Reading an antibody interface on an RCK N-terminal domain

The surface this antibody Fv covers on its target, an RCK N-terminal domain-containing protein from Chloroflexota, is made of short strands and loops flanked by helices, with nonpolar patches lying beside charged side chains. None of these binders has been made or tested, so every structure and binding effect here is a prediction.

The target sequence: MIPNFCQYMKTLGLKLLTPTTCSWKLLRADWINERYTLYVIVVGCGTTGIKVAEWLMASGAEVTLIEKIAEKQRLADNLLGSVVVLGDGTMIDTQNTAGTERAALFISTLSSDEDNMLACQIAKHHFEVDRTIAMSGNPDNAKLLSLLGIDIVVDVTELITEKIQSLVAPMLVEDL

The starting Fv: VH: EVQLVESGGGLVQPGGSLRLSCAASGFTISFGKMTWVRQAPGKGLEWVSVIFPNGRTSYADSVKGRFTISRHNSKNTLFLQMNSLRAEDTAVYYCARAHNPFGLDVWGQGTTVTVSS VL: DIQMTQSPSSLSASVGDRVTITCRASQSIKHYLNWYQQKPGKAPKLLIFAASALQTGAPSRFSGSGSGTDFTLTISSLQPEDFATYYCQQRYDFSRLTFGQGTKLEIK

A model of the two together, with the target as the first chain:
């Protein structure tokens, strides 16, 4: 067994996200065929999904997006070059078509916390993807998603709130 | 639109060299795998080479050591440098994008290489 | 290398017929099998990816099935524009993207 994911990624020479952890499980034996590049699936072709995918591609990863709305698929394909599977990312068949079992990373950027949970649950438990990331818009759901086995939960509301607080707090002190 | 256009084919004597180009539009060639596939007259498709997003390469045994796949990212152009050409290298050469899960979803129209004396 | 064997090597059929073409891999390739159509003098076109997923713009009369080692391409009602050569390709090993030998479909 290779020691850990961060060491493995350095061996591949990839420019990647700054990882929050280096403790990633290696993929199954068919991962050997993916040693040439990191494969990532991004669910959702909203602005966040497209920007995350674009950054990953520029970093040397191969990215497939999943989008169920045909107009959003066409817009994303025009920007990124025909990399979107049309389908519902919460469905096993759609994830199978996208090759989810070969992904080292699965990121769900949907607006529905429930859909992000379902998509990541299928990726993690059915396809055994090493690491899952879900966005959560409702802070009350973030802990639940983590308890359900999503490896990283991005609490969007909390991040935005913390950023606004950091910008405004100095202004309040100056007047007081 | 996603498009690929090959150029650089022609007539070459055995032992000669030729450089094929493939200009891409509508996508960034370094974001996915790029490949060369050839087809000899009256024959089937033969995979030749692939370049991965991180720059790693692989070659068919029939061309290894003689052919070099490369790309120029700022020109969005894929290349195939063919050295020590042989008669059996005579074929139409296609460039194609090889993306997971779609496979070879975008092909150029091909450029013809003829190796004869 | 993973060997891909197509059957039959050629086939004649009439407009409106249901046509099947098979592809066998020398080892399991799961669902990582593609089908391509090539008309004379033209570049190949992707029809089916992931064994059964229809490519955008491909006619709905084309369908794919199978997993593991045995795969089938089906044309439900043959049209005049469907006579071409059809290739399967494994994408299980991304470093060695081997094709089947092709199946030439001719219209009677």

Binder residues are marked HC for the heavy chain or LC for the light chain, and unmarked residues belong to the target. Numbering is sequential along each chain. At the outset, HC CDR-H3 lies across E62, T64, V83 and V85, while CDR-H1 meets M57, A58 and G81, and CDR-H2 meets Y36 and T37. The light chain covers N96, T97, E101 and R102. Each trial makes one substitution in the incumbent, the best design so far, and is judged against it.

Does LC Y92F make this a better or a worse binder? Neither, as predicted binding stays comparable. In CDR-L3, LC Y92 rests against D30 and hydrogen-bonds through its backbone to R102. Phenylalanine keeps that bond and leans on I32 instead. The hydroxyl seems dispensable, which is reasonable for a residue that bonds through its main chain. The starting design remains the incumbent.

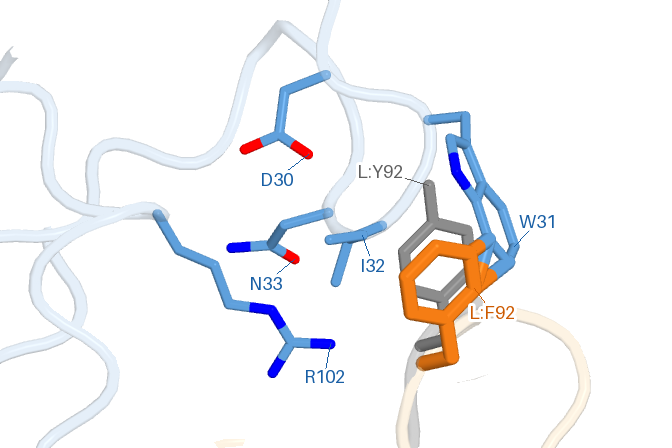
LC Y92F near D30, I32 and R102, with the old side chain gray, the new one orange and target residues blue. Throughout, dashed lines are the polar contacts of just the one model drawn; a bond that most other predictions lack is treated as absent in the text.

What is the expected binding outcome of HC P101F? Probably greatly diminished binding. HC P101, in CDR-H3, nestles against the strand residues T64 and V85 and the helical A98. With phenylalanine, the complex has no reliably modelled arrangement, so there are no new contacts to interpret. A plausible inference is that the large ring cannot fit the space that holds proline. The substitution is dropped.

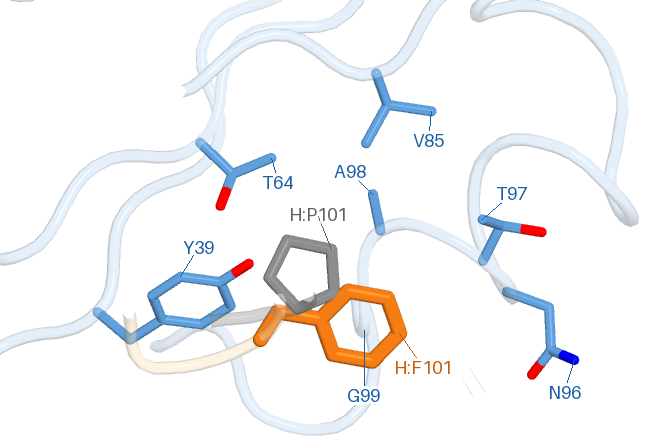
HC P101F, with T64, V85 and A98 among the surrounding target residues.

How would you describe the impact of HC F31W on binding? Positive, most likely. HC F31 in CDR-H1 lies on the helical residues M57 and A58. Tryptophan retains both and, in this model, also reaches L80. Its broader ring probably covers more of this nonpolar patch, even as HC H99 loses contact with E62 elsewhere. HC F31W is carried forward.

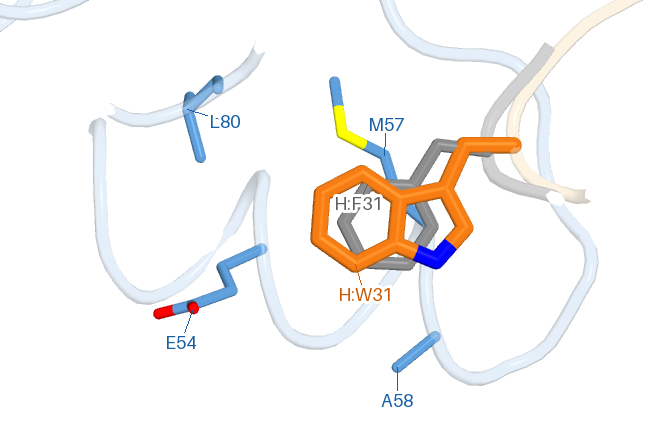
HC F31W beside M57, A58 and L80.

Would the Fv bind better or worse after LC Y92W? Neither; the prediction is for similar binding. Tryptophan preserves the tyrosine's backbone hydrogen bond to R102 and also settles against that arginine, a common partner for aromatic rings. Elsewhere, HC K33 and HC N100 gain packing against E62, while HC R97 loses its bond to the S82 backbone. These changes bring no evident net benefit, and the tyrosine stays.

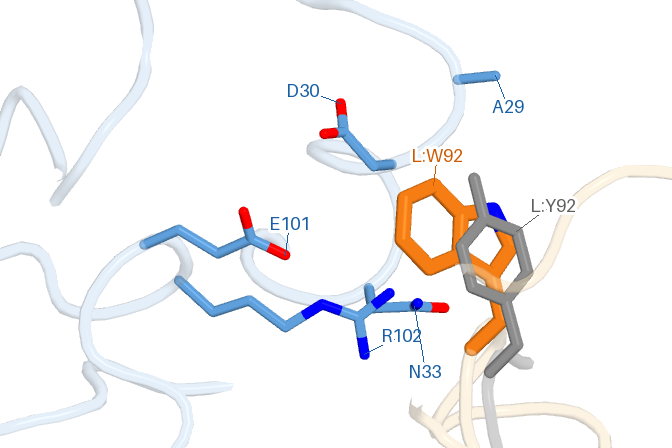
LC Y92W, shown with D30, N33, E101 and R102.

Does the LC F49L variant bind the target more tightly than the incumbent? No, its predicted binding is weaker. LC F49 is a framework residue, yet it presses directly on T97. Leucine only grazes that threonine, and the contacts of HC P53 with T37 and HC P101 with V85 also disappear. Leucine is hydrophobic too, so the likely shortfall is the reach and flat face of the ring. Phenylalanine is retained.

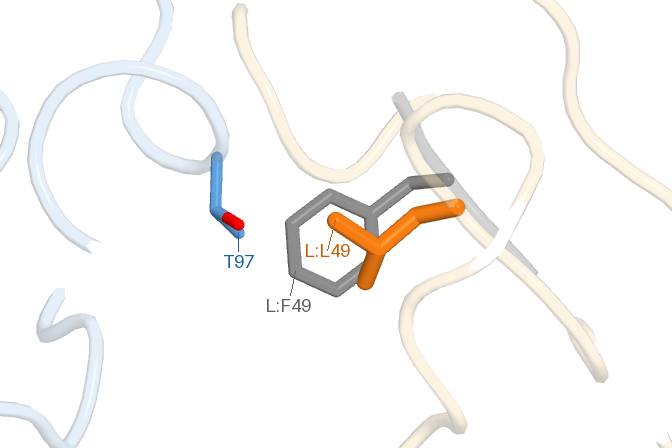
LC F49L next to T97.

Is the binder better or worse with HC P53I? Better, according to the prediction. In CDR-H2, HC P53 touches T37. Isoleucine keeps that contact and extends to G60 and E62, where a target loop runs into a strand. Glycine leaves its backbone exposed, and glutamate has a nonpolar stem, so a branched hydrocarbon plausibly finds useful surface on both. HC P53I joins HC F31W in the incumbent.

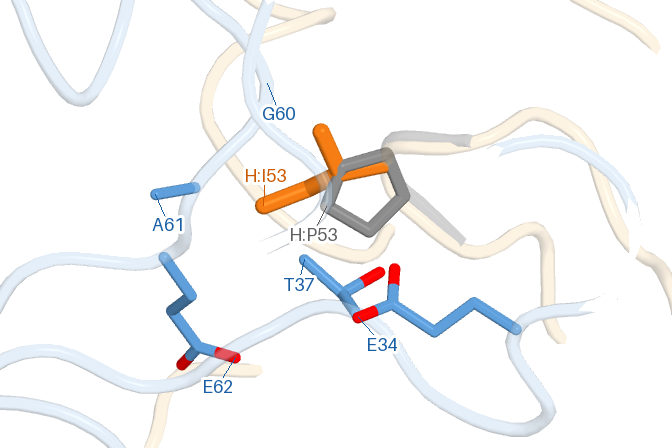
HC P53I alongside T37, G60 and E62.

What should we expect of binding after HC H99N? Probably little change. In the incumbent, this CDR-H3 histidine hydrogen-bonds to the V63 backbone and lies against T64 and V83. Asparagine gives up those contacts and merely brushes E62. However, the neighboring HC N100 gains a hydrogen bond and packing with E62, and HC F27 gains contact with G81, which may offset the loss. With nothing gained overall, histidine stays.

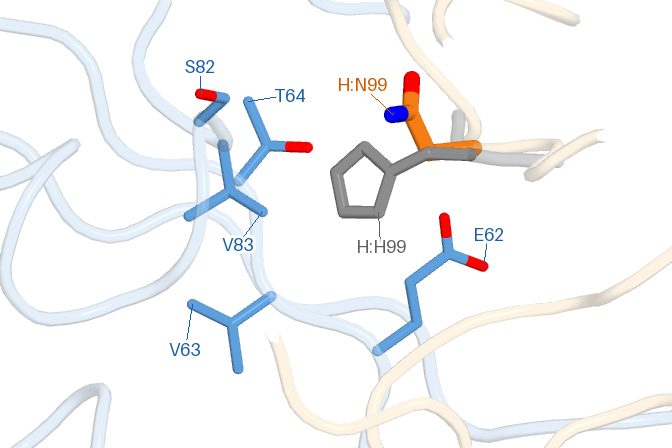
HC H99N with E62, V63, T64 and V83.

What impact does HC P101M have on binding? Strongly negative, most likely. Methionine keeps the proline's contact with A98 and reaches G99, but it leaves T64 and V85. Although flexible, it appears too long to sit where proline does. Together with the phenylalanine result, this suggests that the space has a size limit which hydrophobicity cannot overcome. The incumbent is unchanged.

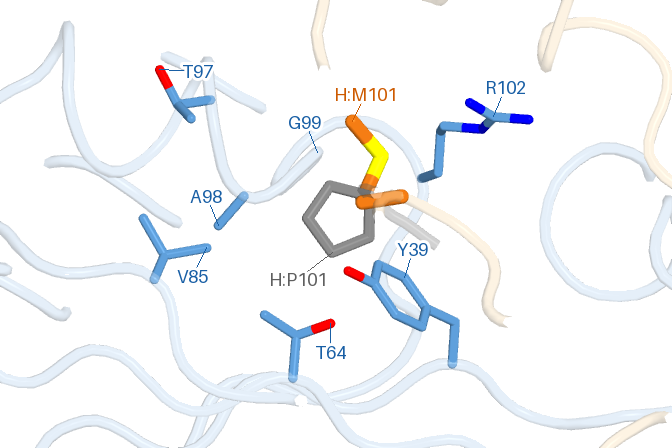
HC P101M among T64, V85, A98 and G99.

Would binding be better or worse after LC F94Y? Neither, it should be similar. LC F94 in CDR-L3 makes only glancing contact with R102, and tyrosine is just as loosely associated with E34 and R102. The added hydroxyl finds no steady hydrogen-bond partner on the target, so the position looks peripheral. The substitution is not kept.

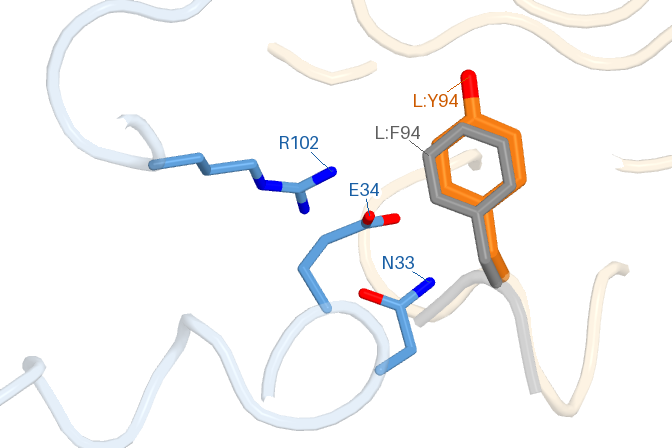
LC F94Y near E34 and R102.

Does HC F102V give tighter binding than the incumbent has? No, binding is predicted to be far weaker. HC F102 spreads its ring over V83, V84 and V85, a hydrophobic stretch leading from a loop into a strand. Valine makes no lasting contact with the target, and the adjacent HC P101 loses T64 and V85 as well. The ring therefore seems both to cover the patch and to help seat CDR-H3. Phenylalanine stays.

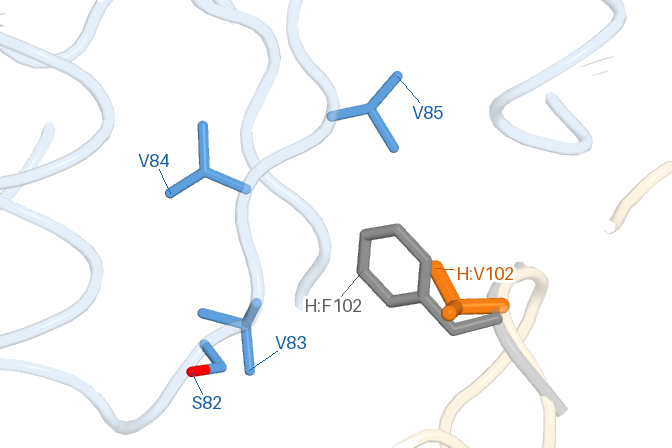
HC F102V facing V83, V84 and V85.

Does HC W31D turn the Fv into a better or a worse binder? A much worse one, by prediction. Tryptophan lies against M57 and A58, whereas aspartate only skims M57, L79, L80 and G81, and the binder shifts on the target. A short, charged side chain covers little of this nonpolar surface and is costly to remove from water, which probably explains the loss. Tryptophan is retained.

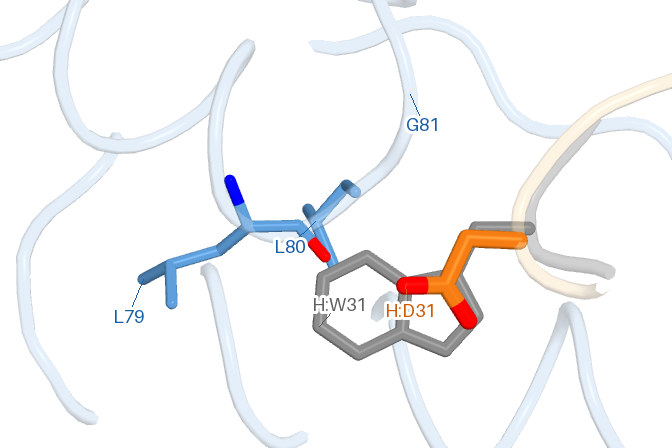
HC W31D with L79, L80 and G81, the old binder superimposed on the new pose.

What binding outcome is expected from HC P101A? Probably improved binding. Alanine holds on to T64 and A98 but gives up the proline's contact with V85. Meanwhile, HC N100 gains packing on E62 and HC F27 on G81. LC R91 loses its backbone bond to R102, but also its unfavorable closeness to that positive charge. Since both larger replacements fared badly, a small side chain may simply fit this tight spot best, and removing the proline ring may also relax the loop. The incumbent now carries HC F31W+P53I+P101A.

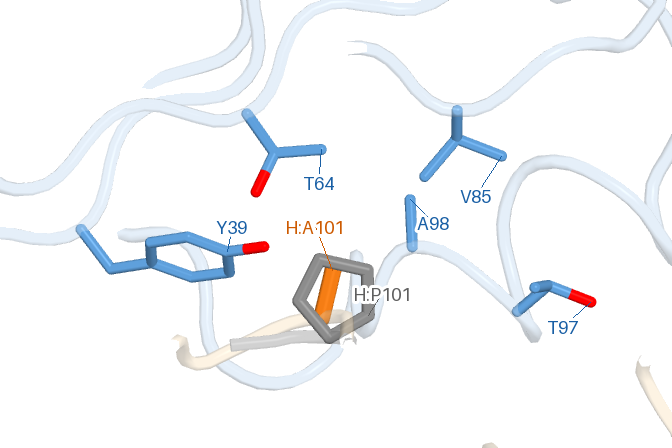
HC P101A, shown with T64, V85 and A98.

How would you describe the effect of HC F52L on binding? Very negative, most likely. This CDR-H2 phenylalanine lay against Y36 in the starting design, but in the incumbent it only brushes N33. Leucine makes faint contact with E62, and the binder changes position. Such slight contacts do not explain so large an effect, though the ring might support the shape of its own loop. The substitution is dropped.

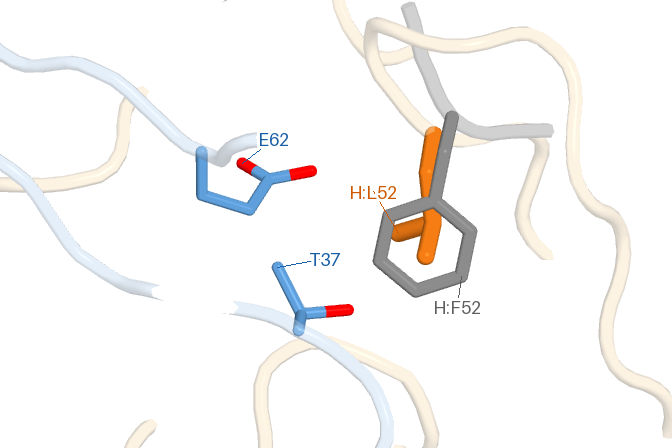
HC F52L with T37 and E62, the old binder superimposed on the new pose.

Would the Fv bind better or worse with HC G26S? Much worse, the modelling suggests. HC G26 in CDR-H1 has only fleeting contact with G81, and serine has no steady target partner. The binder moves, taking HC V2 and HC F27 off G81 and HC W31 off M57, and new contacts with E62 and S82 do not make up for this. Glycine can adopt backbone angles that other residues resist, so serine may distort the loop. Glycine stays.

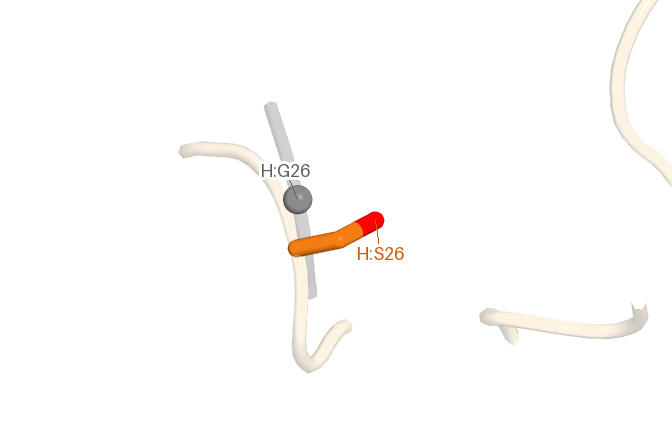
HC G26S, with the old binder superimposed on the new pose and no target residue near enough to draw.

Does LC Y92W, applied to the present incumbent, tighten binding? No, predicted binding is far weaker. Tryptophan again lies against R102, but this time the backbone hydrogen bond to that arginine is lost. The same substitution kept the bond and was neutral before HC P53I+P101A were added. By then losing the LC R91 bond to R102, the incumbent may have come to depend more on the LC Y92 bond, although that is only an inference. A substitution tolerated in one background can evidently be costly in another, and tyrosine is retained.

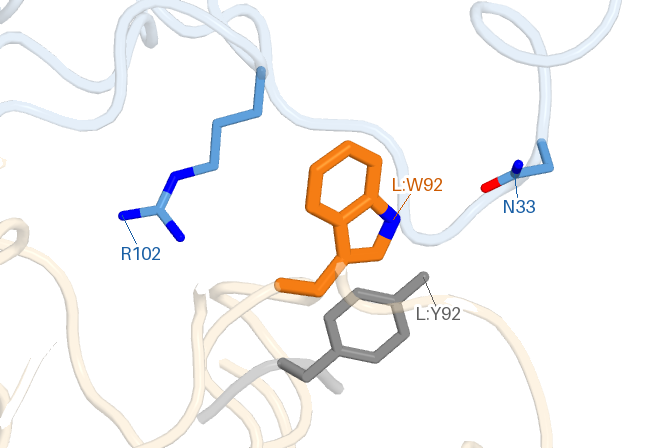
LC Y92W beside N33 and R102.

Is the binder better or worse for LC H31N? Neither; it is expected to stay comparable. LC H31 in CDR-L1 hydrogen-bonds to the N96 backbone and also rests against that residue. Asparagine loses the packing but preserves the bond, suggesting that the polar link is the more useful part. Histidine stays.

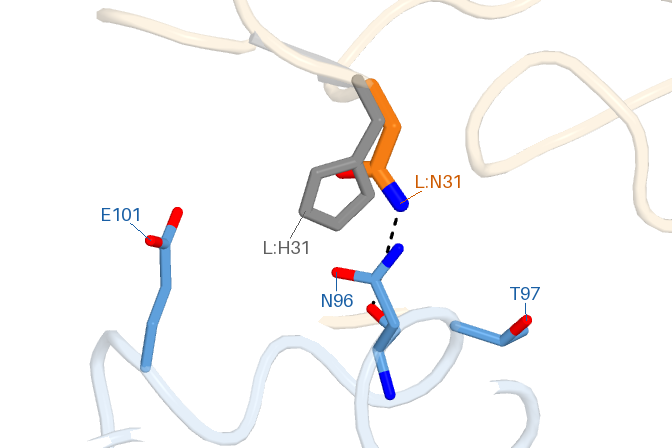
LC H31N with N96, T97 and E101.

The best design overall carries HC F31W+P53I+P101A and an unchanged light chain. It is predicted to bind far better than the starting Fv, and its interface is modelled with confidence.

Its sequence: VH: EVQLVESGGGLVQPGGSLRLSCAASGFTISWGKMTWVRQAPGKGLEWVSVIFINGRTSYADSVKGRFTISRHNSKNTLFLQMNSLRAEDTAVYYCARAHNAFGLDVWGQGTTVTVSS VL: DIQMTQSPSSLSASVGDRVTITCRASQSIKHYLNWYQQKPGKAPKLLIFAASALQTGAPSRFSGSGSGTDFTLTISSLQPEDFATYYCQQRYDFSRLTFGQGTKLEIK

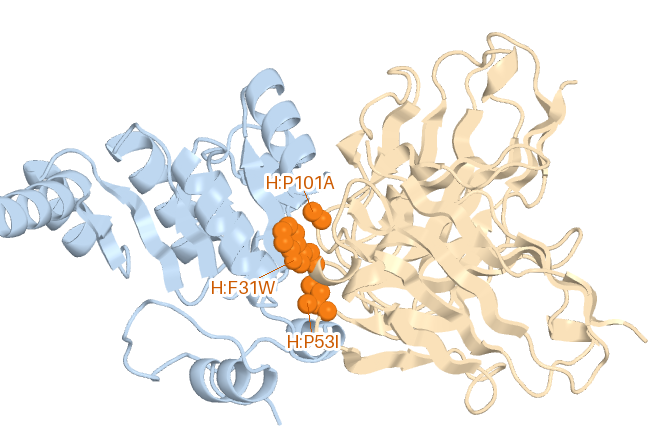
The whole final complex, with the target pale blue, the binder pale orange and the side chains that differ from the start as orange spheres.

For this target, the predictions favor nonpolar side chains sized to each patch. They call for a broad aromatic at HC 31 over M57 and A58, isoleucine at HC 53 against T37, G60 and E62, and phenylalanine at both HC 102, over V83 to V85, and LC 49, over T97. Between T64 and A98, HC 101 does best as a small alanine.

Around this core, the models retain salt bridges from HC K33 to E62 and LC K30 to E101, along with hydrogen bonds from HC R97 to the G81 and S82 backbone and from LC Y32 to E101, though none of these residues was varied. They also favor preserving the LC 92 backbone bond to R102, while HC 99, LC 31 and LC 94 each tolerate a conservative replacement. The predictions argue against bulk at HC 101, aspartate at HC 31, smaller aliphatic residues at HC 102 or LC 49, and tryptophan at LC 92 in the final background. They also favor leaving HC G26 and HC F52 alone, however little those residues appear to touch the target.